An aspartate sits at one end of this site, holding its negative charge beside a stretch of leucines, isoleucines and a phenylalanine. It belongs to our target, the G domain of the GTPase Obg from Mycoplasma mycoides subsp. mycoides SC.

Here is the target: ADVGFVGLPNAGKSTLLRAISNSKPVVADYPFTTITPQLGVARTKNNDTFIVADLPGLIQGASLGKGLGHQFLKHIERCLVICHIIDASGNFGSEDIIKNYELIRNELKTYNLNLEKRAEIIVLNKMDLDEAQLNLLDEKIINYFKNKKVIQISGLKKENIDQLLFMIYEELK

And here is our starting minibinder: MSEAVREIAKIAKDIGLPKTEVKDGIVFFYTENGNLFYFAKEEKIAELLKRKKKRMKKRRRRESGLGKSKRKRN

Structure prediction before any mutation:
Amino acid sequence: ADVGFVGLPNAGKSTLLRAISNSKPVVADYPFTTITPQLGVARTKNNDTFIVADLPGLIQGASLGKGLGHQFLKHIERCLVICHIIDASGNFGSEDIIKNYELIRNELKTYNLNLEKRAEIIVLNKMDLDEAQLNLLDEKIINYFKNKKVIQISGLKKENIDQLLFMIYEELK
Amino acid sequence: MSEAVREIAKIAKDIGLPKTEVKDGIVFFYTENGNLFYFAKEEKIAELLKRKKKRMKKRRRRESGLGKSKRKRN
């Protein structure tokens, strides 16, 4: 995989992965494991392609299949870019966005695979919701993310997905 | 550019979004490095400002709301 996707439950990661990869899926089936990695092919409007994956699923597969996990590890090692999906609508406002971001960052460190050192694109999802828009108009959020690579999308409404794909591809070059 | 957009742009400038662009009824806010950080439809900006003020009033009421010792120390 070229790009690993991470995010808390209900951040919209699964919806986004389906939206990105449903046009030309490429699946590496591993019939000897109970966990199948969700791999897909993303394509920009310029017809550039790259492989996307659910990073937690790859990590789980690598840890459960001792001796069988080496293929999952290879996918993890080849993930050059991490897309961190965040629910921008946050039930408790802007403070939860930063807290939830840091939870995932800390989790990435615990795997000891240098994942926290990879290039990161922060994807603020659910921007079709007014609550997400209100949360981002916040000095703490703007200051926290102003030096990070950030993009606003709606996976549900398929808004700004093409720009996300261009941004990912530019990071992979 | 509407008065609401101008008011938001001034606030945005003070908090790190100094460049504002309006194109086809959409307002785009950029960081000082030129990165797009935020956008919304122009008609939406006035609504968002009103709702932001309402959220500030709610937060102020909770802060002053005689919380006493309902919430113990951690």

The aspartate is the target's Asp130. The binder has 74 residues, so any higher number belongs to the target, and substitutions are always in the binder. Every structure and outcome here is computed, not measured.

## Step 1: I15K and K52F

Ile15, in the binder's first helix, rests against the target's Glu139 and Ile142, while Lys52, in the second, hydrogen-bonds to the Leu137 backbone. Replacing both is predicted to be neutral. Lys15 keeps the same neighbours and Phe52 leans on Leu137, perhaps an even trade. We keep the starting design.

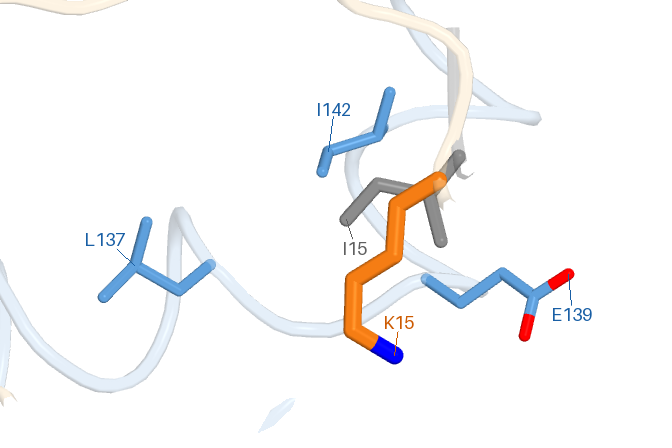
I15K, with the old side chain gray, the new one orange, and target Leu137, Glu139 and Ile142 blue. Here and below, any dashes link polar atoms that lie close in one sampled model; some don't hold up in repeat predictions, and the text doesn't count them.

## Step 2: R51L

Arg51, in the second helix, forms a salt bridge with Asp130 and touches Leu134. By the model, leucine leaves binding about as likely. It touches both residues without the charge, suggesting that this bridge is dispensable.

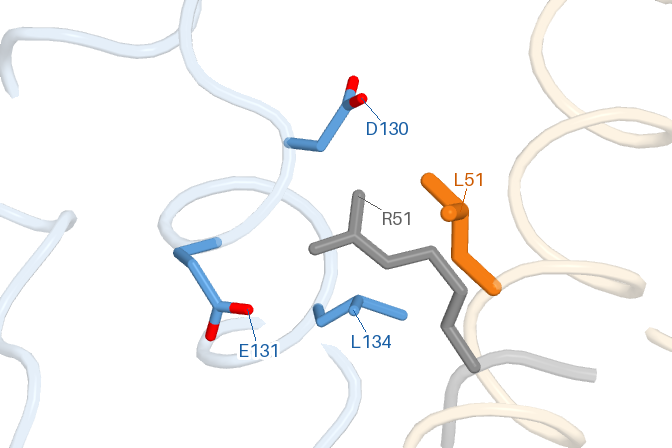
R51L beside target Asp130, Glu131 and Leu134.

## Step 3: F37T and L48I

Phe37, on the binder's third strand, lies against Ile142 and Phe145; Leu48 meets Gln133, Leu134 and Leu137. The pair is predicted to be deleterious. The binder can no longer be placed reliably, so lost hydrophobic contact is only a plausible explanation.

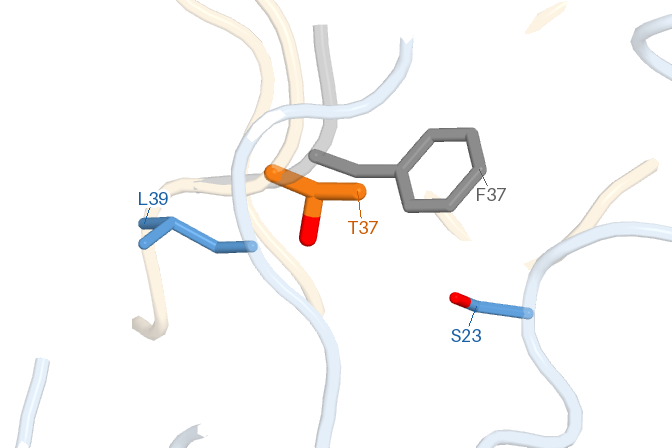
F37T, with the old binder laid onto the new pose, near target Ser23 and Leu39.

## Step 4: F37L and F39Q

Now the ring against Ile142 and Phe145 becomes leucine, and Phe39, which grazes Gln152 and Asn160, becomes glutamine. This variant is less likely to bind, by the model. Its placement is uncertain, and either missing ring could be responsible.

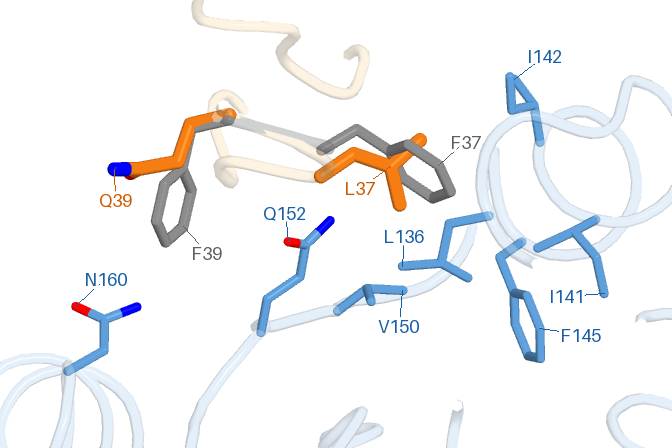
F37L and F39Q, with target residues including Ile142, Phe145, Gln152 and Asn160.

## Step 5: F37I and K44T

We swap the same ring for isoleucine and replace Lys44, a salt-bridge partner of Asp130. The prediction is deleterious, with no dependable arrangement of the chains. Phe37 is the common thread in these losses, hinting that its ring matters, though it has not changed alone.

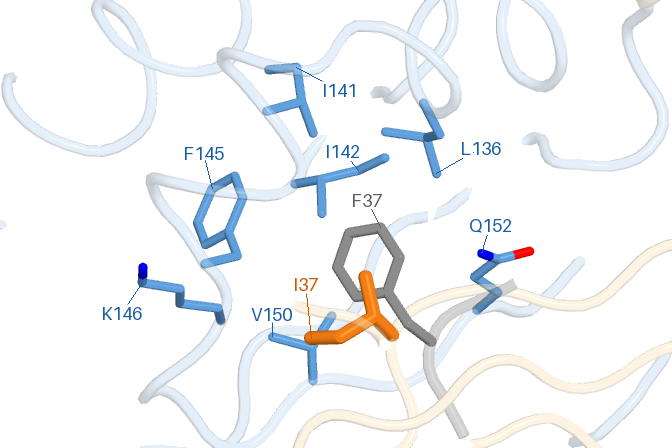
F37I among target residues including Leu136, Ile141, Ile142 and Phe145.

## Step 6: I15W and K44P

Ile15 touches Glu139 and Ile142, and Lys44 pairs with Asp130. With tryptophan and proline, the model finds binding less likely and settles on no clear pose. Tryptophan may be too bulky, or proline may disturb the second helix.

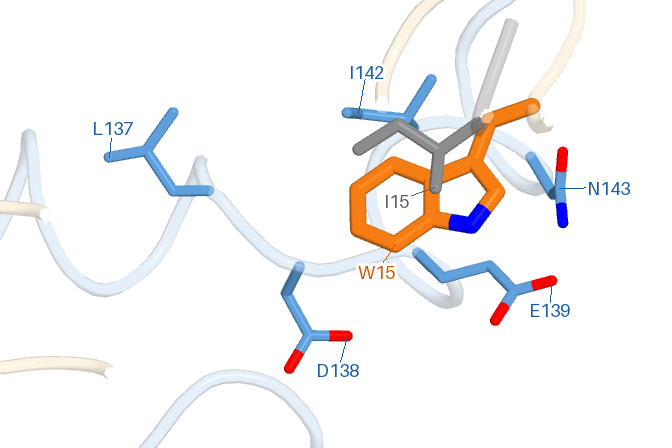
I15W near target Leu137, Glu139 and Ile142.

## Step 7: K44R

What if the lysine facing Asp130 becomes arginine? The substitution is predicted to be neutral. Arg44 keeps the bridge and hydrogen-bonds to the backbone of Met127, Asp128 and Leu129, but Leu48 leaves Leu134 and Leu137, possibly cancelling the gain.

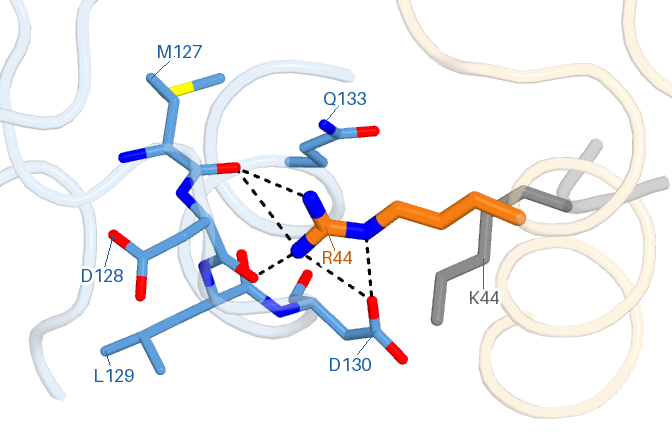
K44R beside the target loop from Met127 to Asp130.

## Step 8: I15L and R51L

Leucines replace Ile15, against Glu139 and Ile142, and Arg51, against Asp130 and Leu134. Predicted binding hardly moves. Leu15 has the same partners, as we might expect of a similar side chain, and Leu51 touches Asp130. The start remains the best design so far.

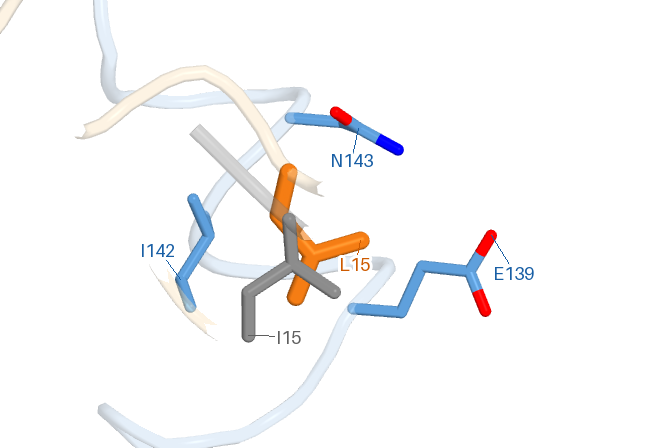
I15L with target Glu139, Ile142 and Asn143.

## Step 9: K44R and E47R

Lys44 pairs with Asp130, while the binder's Glu47 puts a negative charge near that same aspartate. Arginine at both positions is predicted to be beneficial, and we carry both forward. Each forms a salt bridge with Asp130, and Arg44 also reaches the backbone of Met127 and Asp128. Since K44R alone is neutral, the gain probably comes from turning repulsion into attraction at 47, perhaps with help from Arg44.

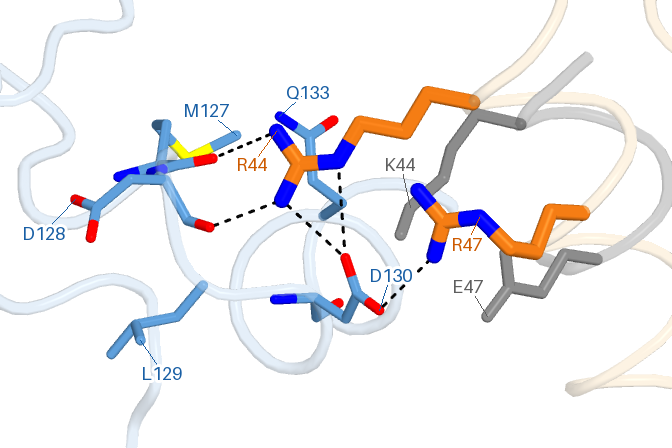
K44R and E47R with target Met127, Asp128, Asp130 and Gln133.

## Step 10: I15L and K52Y

In this design, Ile15 touches Leu137, Glu139 and Ile142, and Lys52 hydrogen-bonds to the backbone of Leu134 and Leu137. The variant is far more likely to bind, by the model, and becomes the best design so far. Leu15 and Tyr52 both press against Leu137, so better burial of that leucine is a reasonable guess. We cannot credit either substitution alone, and Phe52 makes a similar contact in the neutral step 1.

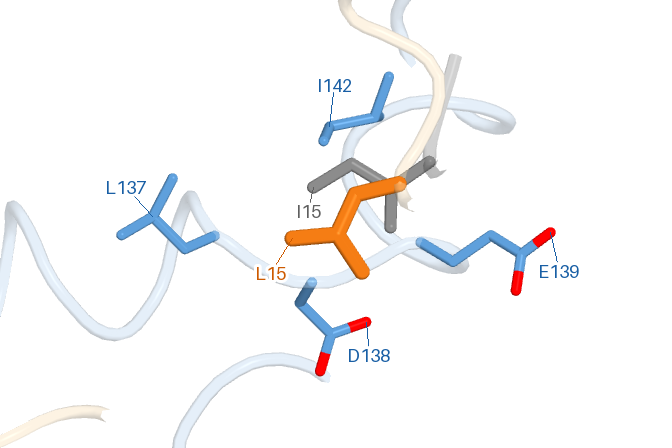
I15L beside target Leu137, Asp138, Glu139 and Ile142.

## Step 11: A40Y and R51F

Ala40 only brushes Gln133, whereas Arg51 now pairs with Asp130 and Glu131 and touches Leu134. Aromatic rings at both are predicted to be deleterious. Tyr40 hydrogen-bonds to Asp130 and the Asp128 backbone, but Phe51 scarcely reaches the target, and the binder's Tyr38 loses Gln133, Leu136 and Leu137. The added bulk may shift the strand.

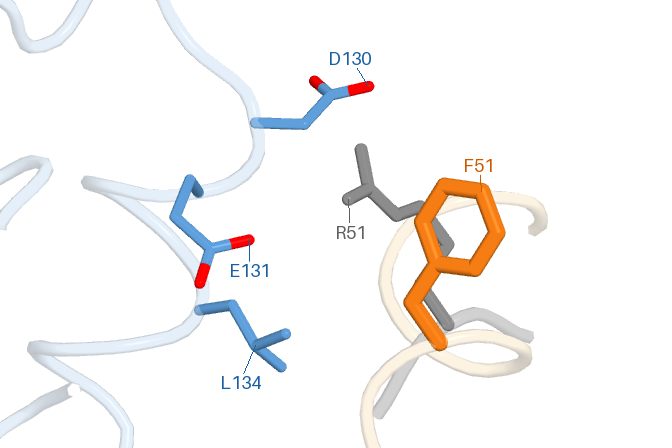
R51F near target Asp130, Glu131 and Leu134.

## Step 12: Y38F and R44E

Tyr38 nestles among Met127, Gln133, Leu136, Leu137 and Gln152; Arg44 holds Asp130 and the nearby backbone. The prediction is neutral, so neither substitution stays. Phe38 retains all those neighbours except Gln152, while Glu44 merely skims Gln133. Perhaps Arg47 is partner enough for the aspartate.

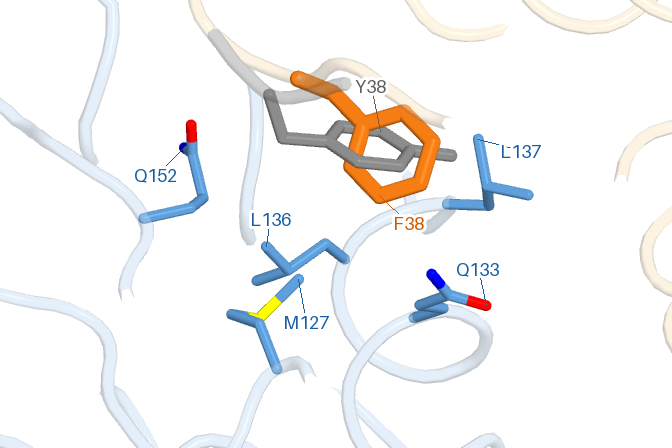
Y38F among target Met127, Gln133, Leu136, Leu137 and Gln152.

## Step 13: R44H

Here we change only Arg44, with its bonds to Asp130 and the backbone of Met127 and Asp128. The histidine variant is about as likely to bind, by the model. His44 makes no consistent target contact, which suggests that those bonds add little overall.

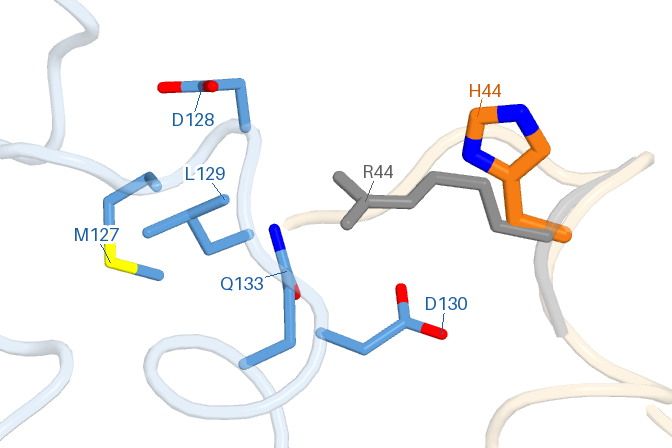
R44H with target Met127, Asp128 and Asp130.

## Step 14: T31Y and F39Q

Thr31, in a binder loop, touches Lys146. Phe39 lies against Gln152 and Asn160, its backbone hydrogen-bonded to Gln152. Together the substitutions are predicted to be neutral, and we keep neither. Tyr31 bonds to the backbone of Ile142 and Lys146 while Gln39 makes only glancing contact, so a gain may offset a loss.

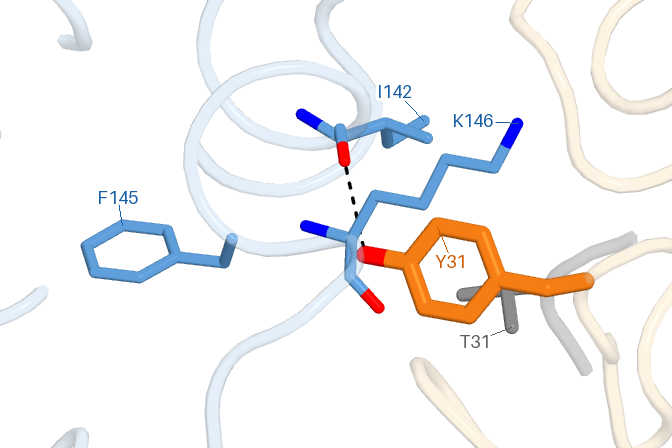
T31Y beside target Ile142, Phe145 and Lys146.

## Step 15: Y38F and R51L

We return to Tyr38, among Met127, Leu136 and their neighbours, and Arg51, paired with Asp130 and Glu131. The model makes this variant slightly more likely to bind, and both substitutions go forward. Phe38 occupies much the same patch, Leu51 meets Asp130 and Leu134, Leu48 regains Leu137, and Tyr52 reaches Leu134. A more continuous hydrophobic surface may explain the small gain.

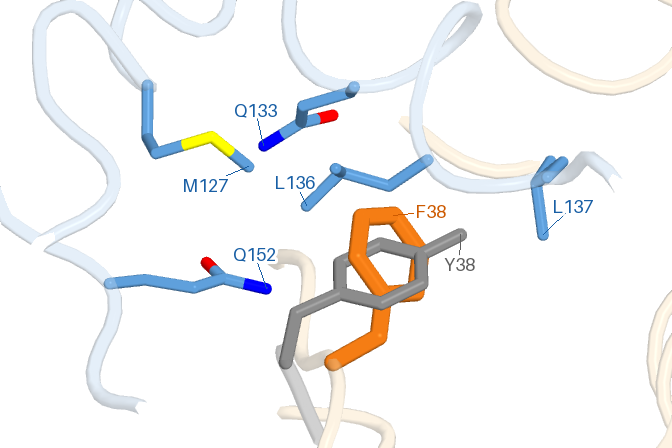
Y38F with target Met127, Gln133, Leu136, Leu137 and Gln152.

## Step 16: T31Y

This time Thr31, against Lys146, changes by itself. Tyrosine is predicted to be slightly beneficial and joins the best design so far. It lies along Ile142 and Lys146 and hydrogen-bonds to their backbone, apparently spanning a gap that threonine cannot. That fits the idea that F39Q masks a small gain in step 14.

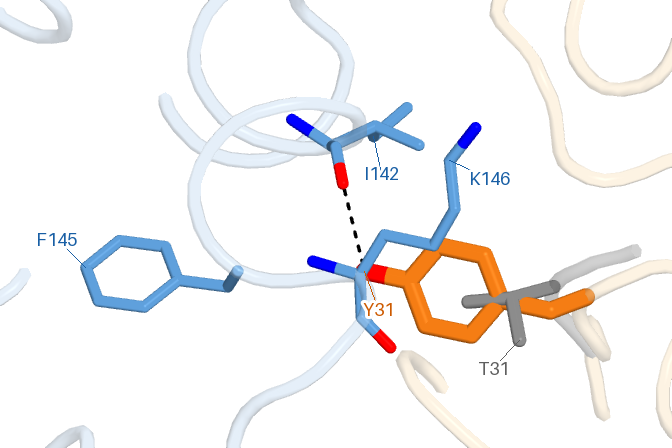
T31Y with target Ile142, Phe145 and Lys146.

## Step 17: F38Y

We restore the hydroxyl to Phe38, which touches Met127, Gln133, Leu136 and Leu137. The predicted effect is neutral, and phenylalanine stays. Tyr38 hydrogen-bonds to Gln133 but leaves Met127. The rings seem interchangeable, so the gain in step 15 may owe more to Leu51, although R51L is neutral in the starting design.

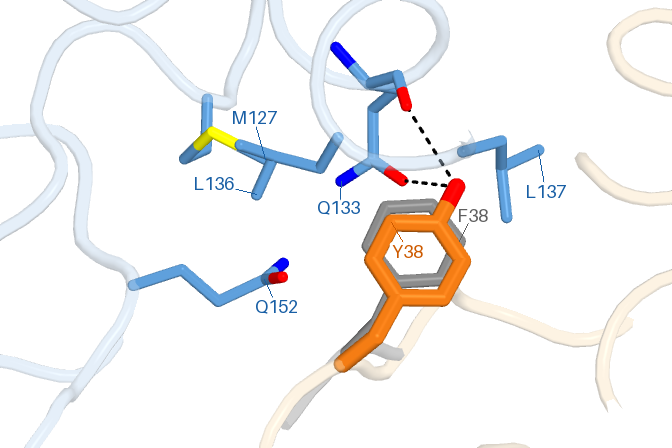
F38Y among target Met127, Gln133, Leu136 and Leu137.

## Step 18: F38L

Now leucine replaces that ring in the same patch. Binding is neither more nor less likely, by the model, and we keep Phe38. Leu38 gives up packing against Met127 and Gln133 but holds Leu136 and Leu137, which may be all this position needs.

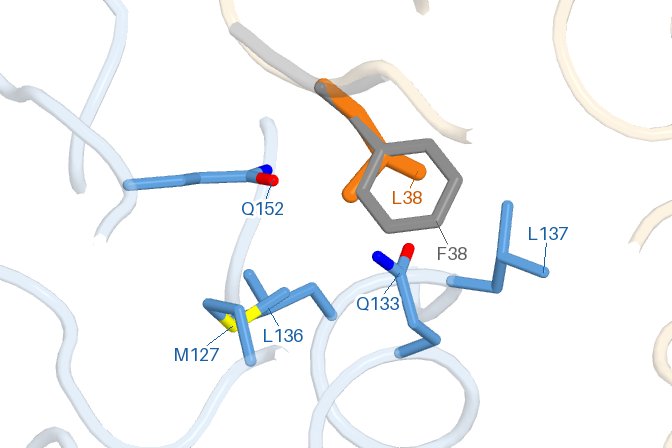
F38L beside target Met127, Gln133, Leu136 and Leu137.

## Step 19: I8L and R44E

Ile8, in the first helix, just reaches Leu137, and Arg44 bonds to Asp130 and the Asp128 backbone. This pair is predicted to be neutral and is left behind. Leu8 stays peripheral and Glu44 only brushes Gln133, again suggesting that the bridge from 44 is optional.

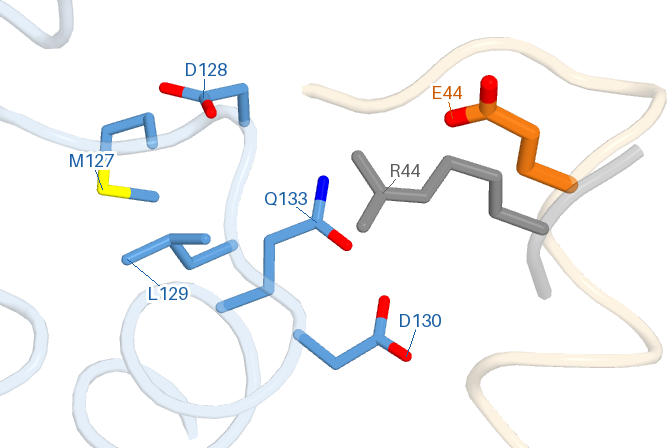
R44E near target Asp128, Asp130 and Gln133.

## What this target wants

The best design overall comes from step 16 and carries I15L, T31Y, Y38F, K44R, E47R, R51L and K52Y. By the model, it is far more likely to bind than the start, and its interface is predicted with confidence.

Here is its sequence: MSEAVREIAKIAKDLGLPKTEVKDGIVFFYYENGNLFFFAKEERIARLLKLYKKRMKKRRRRESGLGKSKRKRN

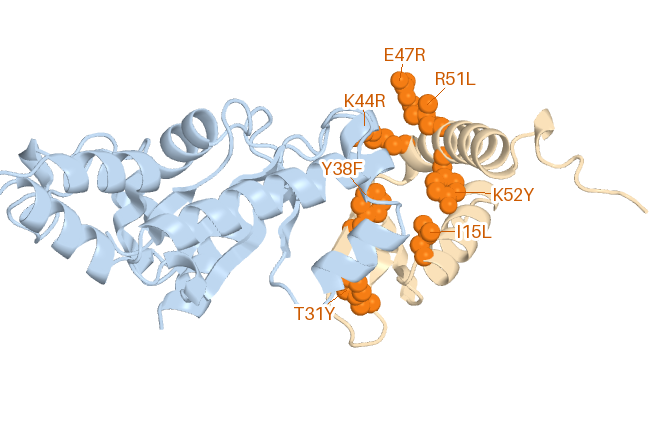
The whole final complex, with the target pale blue, the binder pale orange, and side chains that differ from the start as orange spheres.

The predictions favor a hydrophobic strand at the centre of the interface. The binder's Phe37 sits among the target's Leu124, Leu136, Ile141, Ile142, Phe145 and Val150. Beside it, position 38 covers Leu136 and Leu137 with phenylalanine, tyrosine or leucine, and Phe39 lies along Gln152.

Around the target's Leu137, they favor Leu15 together with Tyr52, the pair behind the largest predicted gain. Leu48 and Leu51 extend that cover over Leu134, and Tyr31 adds a little by reaching the backbone of Ile142 and Lys146. Facing Asp130, they favor arginine over glutamate at 47, and with that in place, position 44 tolerates even a reversed charge.

The things to avoid come in pairs, so the blame is uncertain: a smaller residue at 37 in each combination tried, tryptophan at 15 with proline at 44, and aromatic rings at both 40 and 51.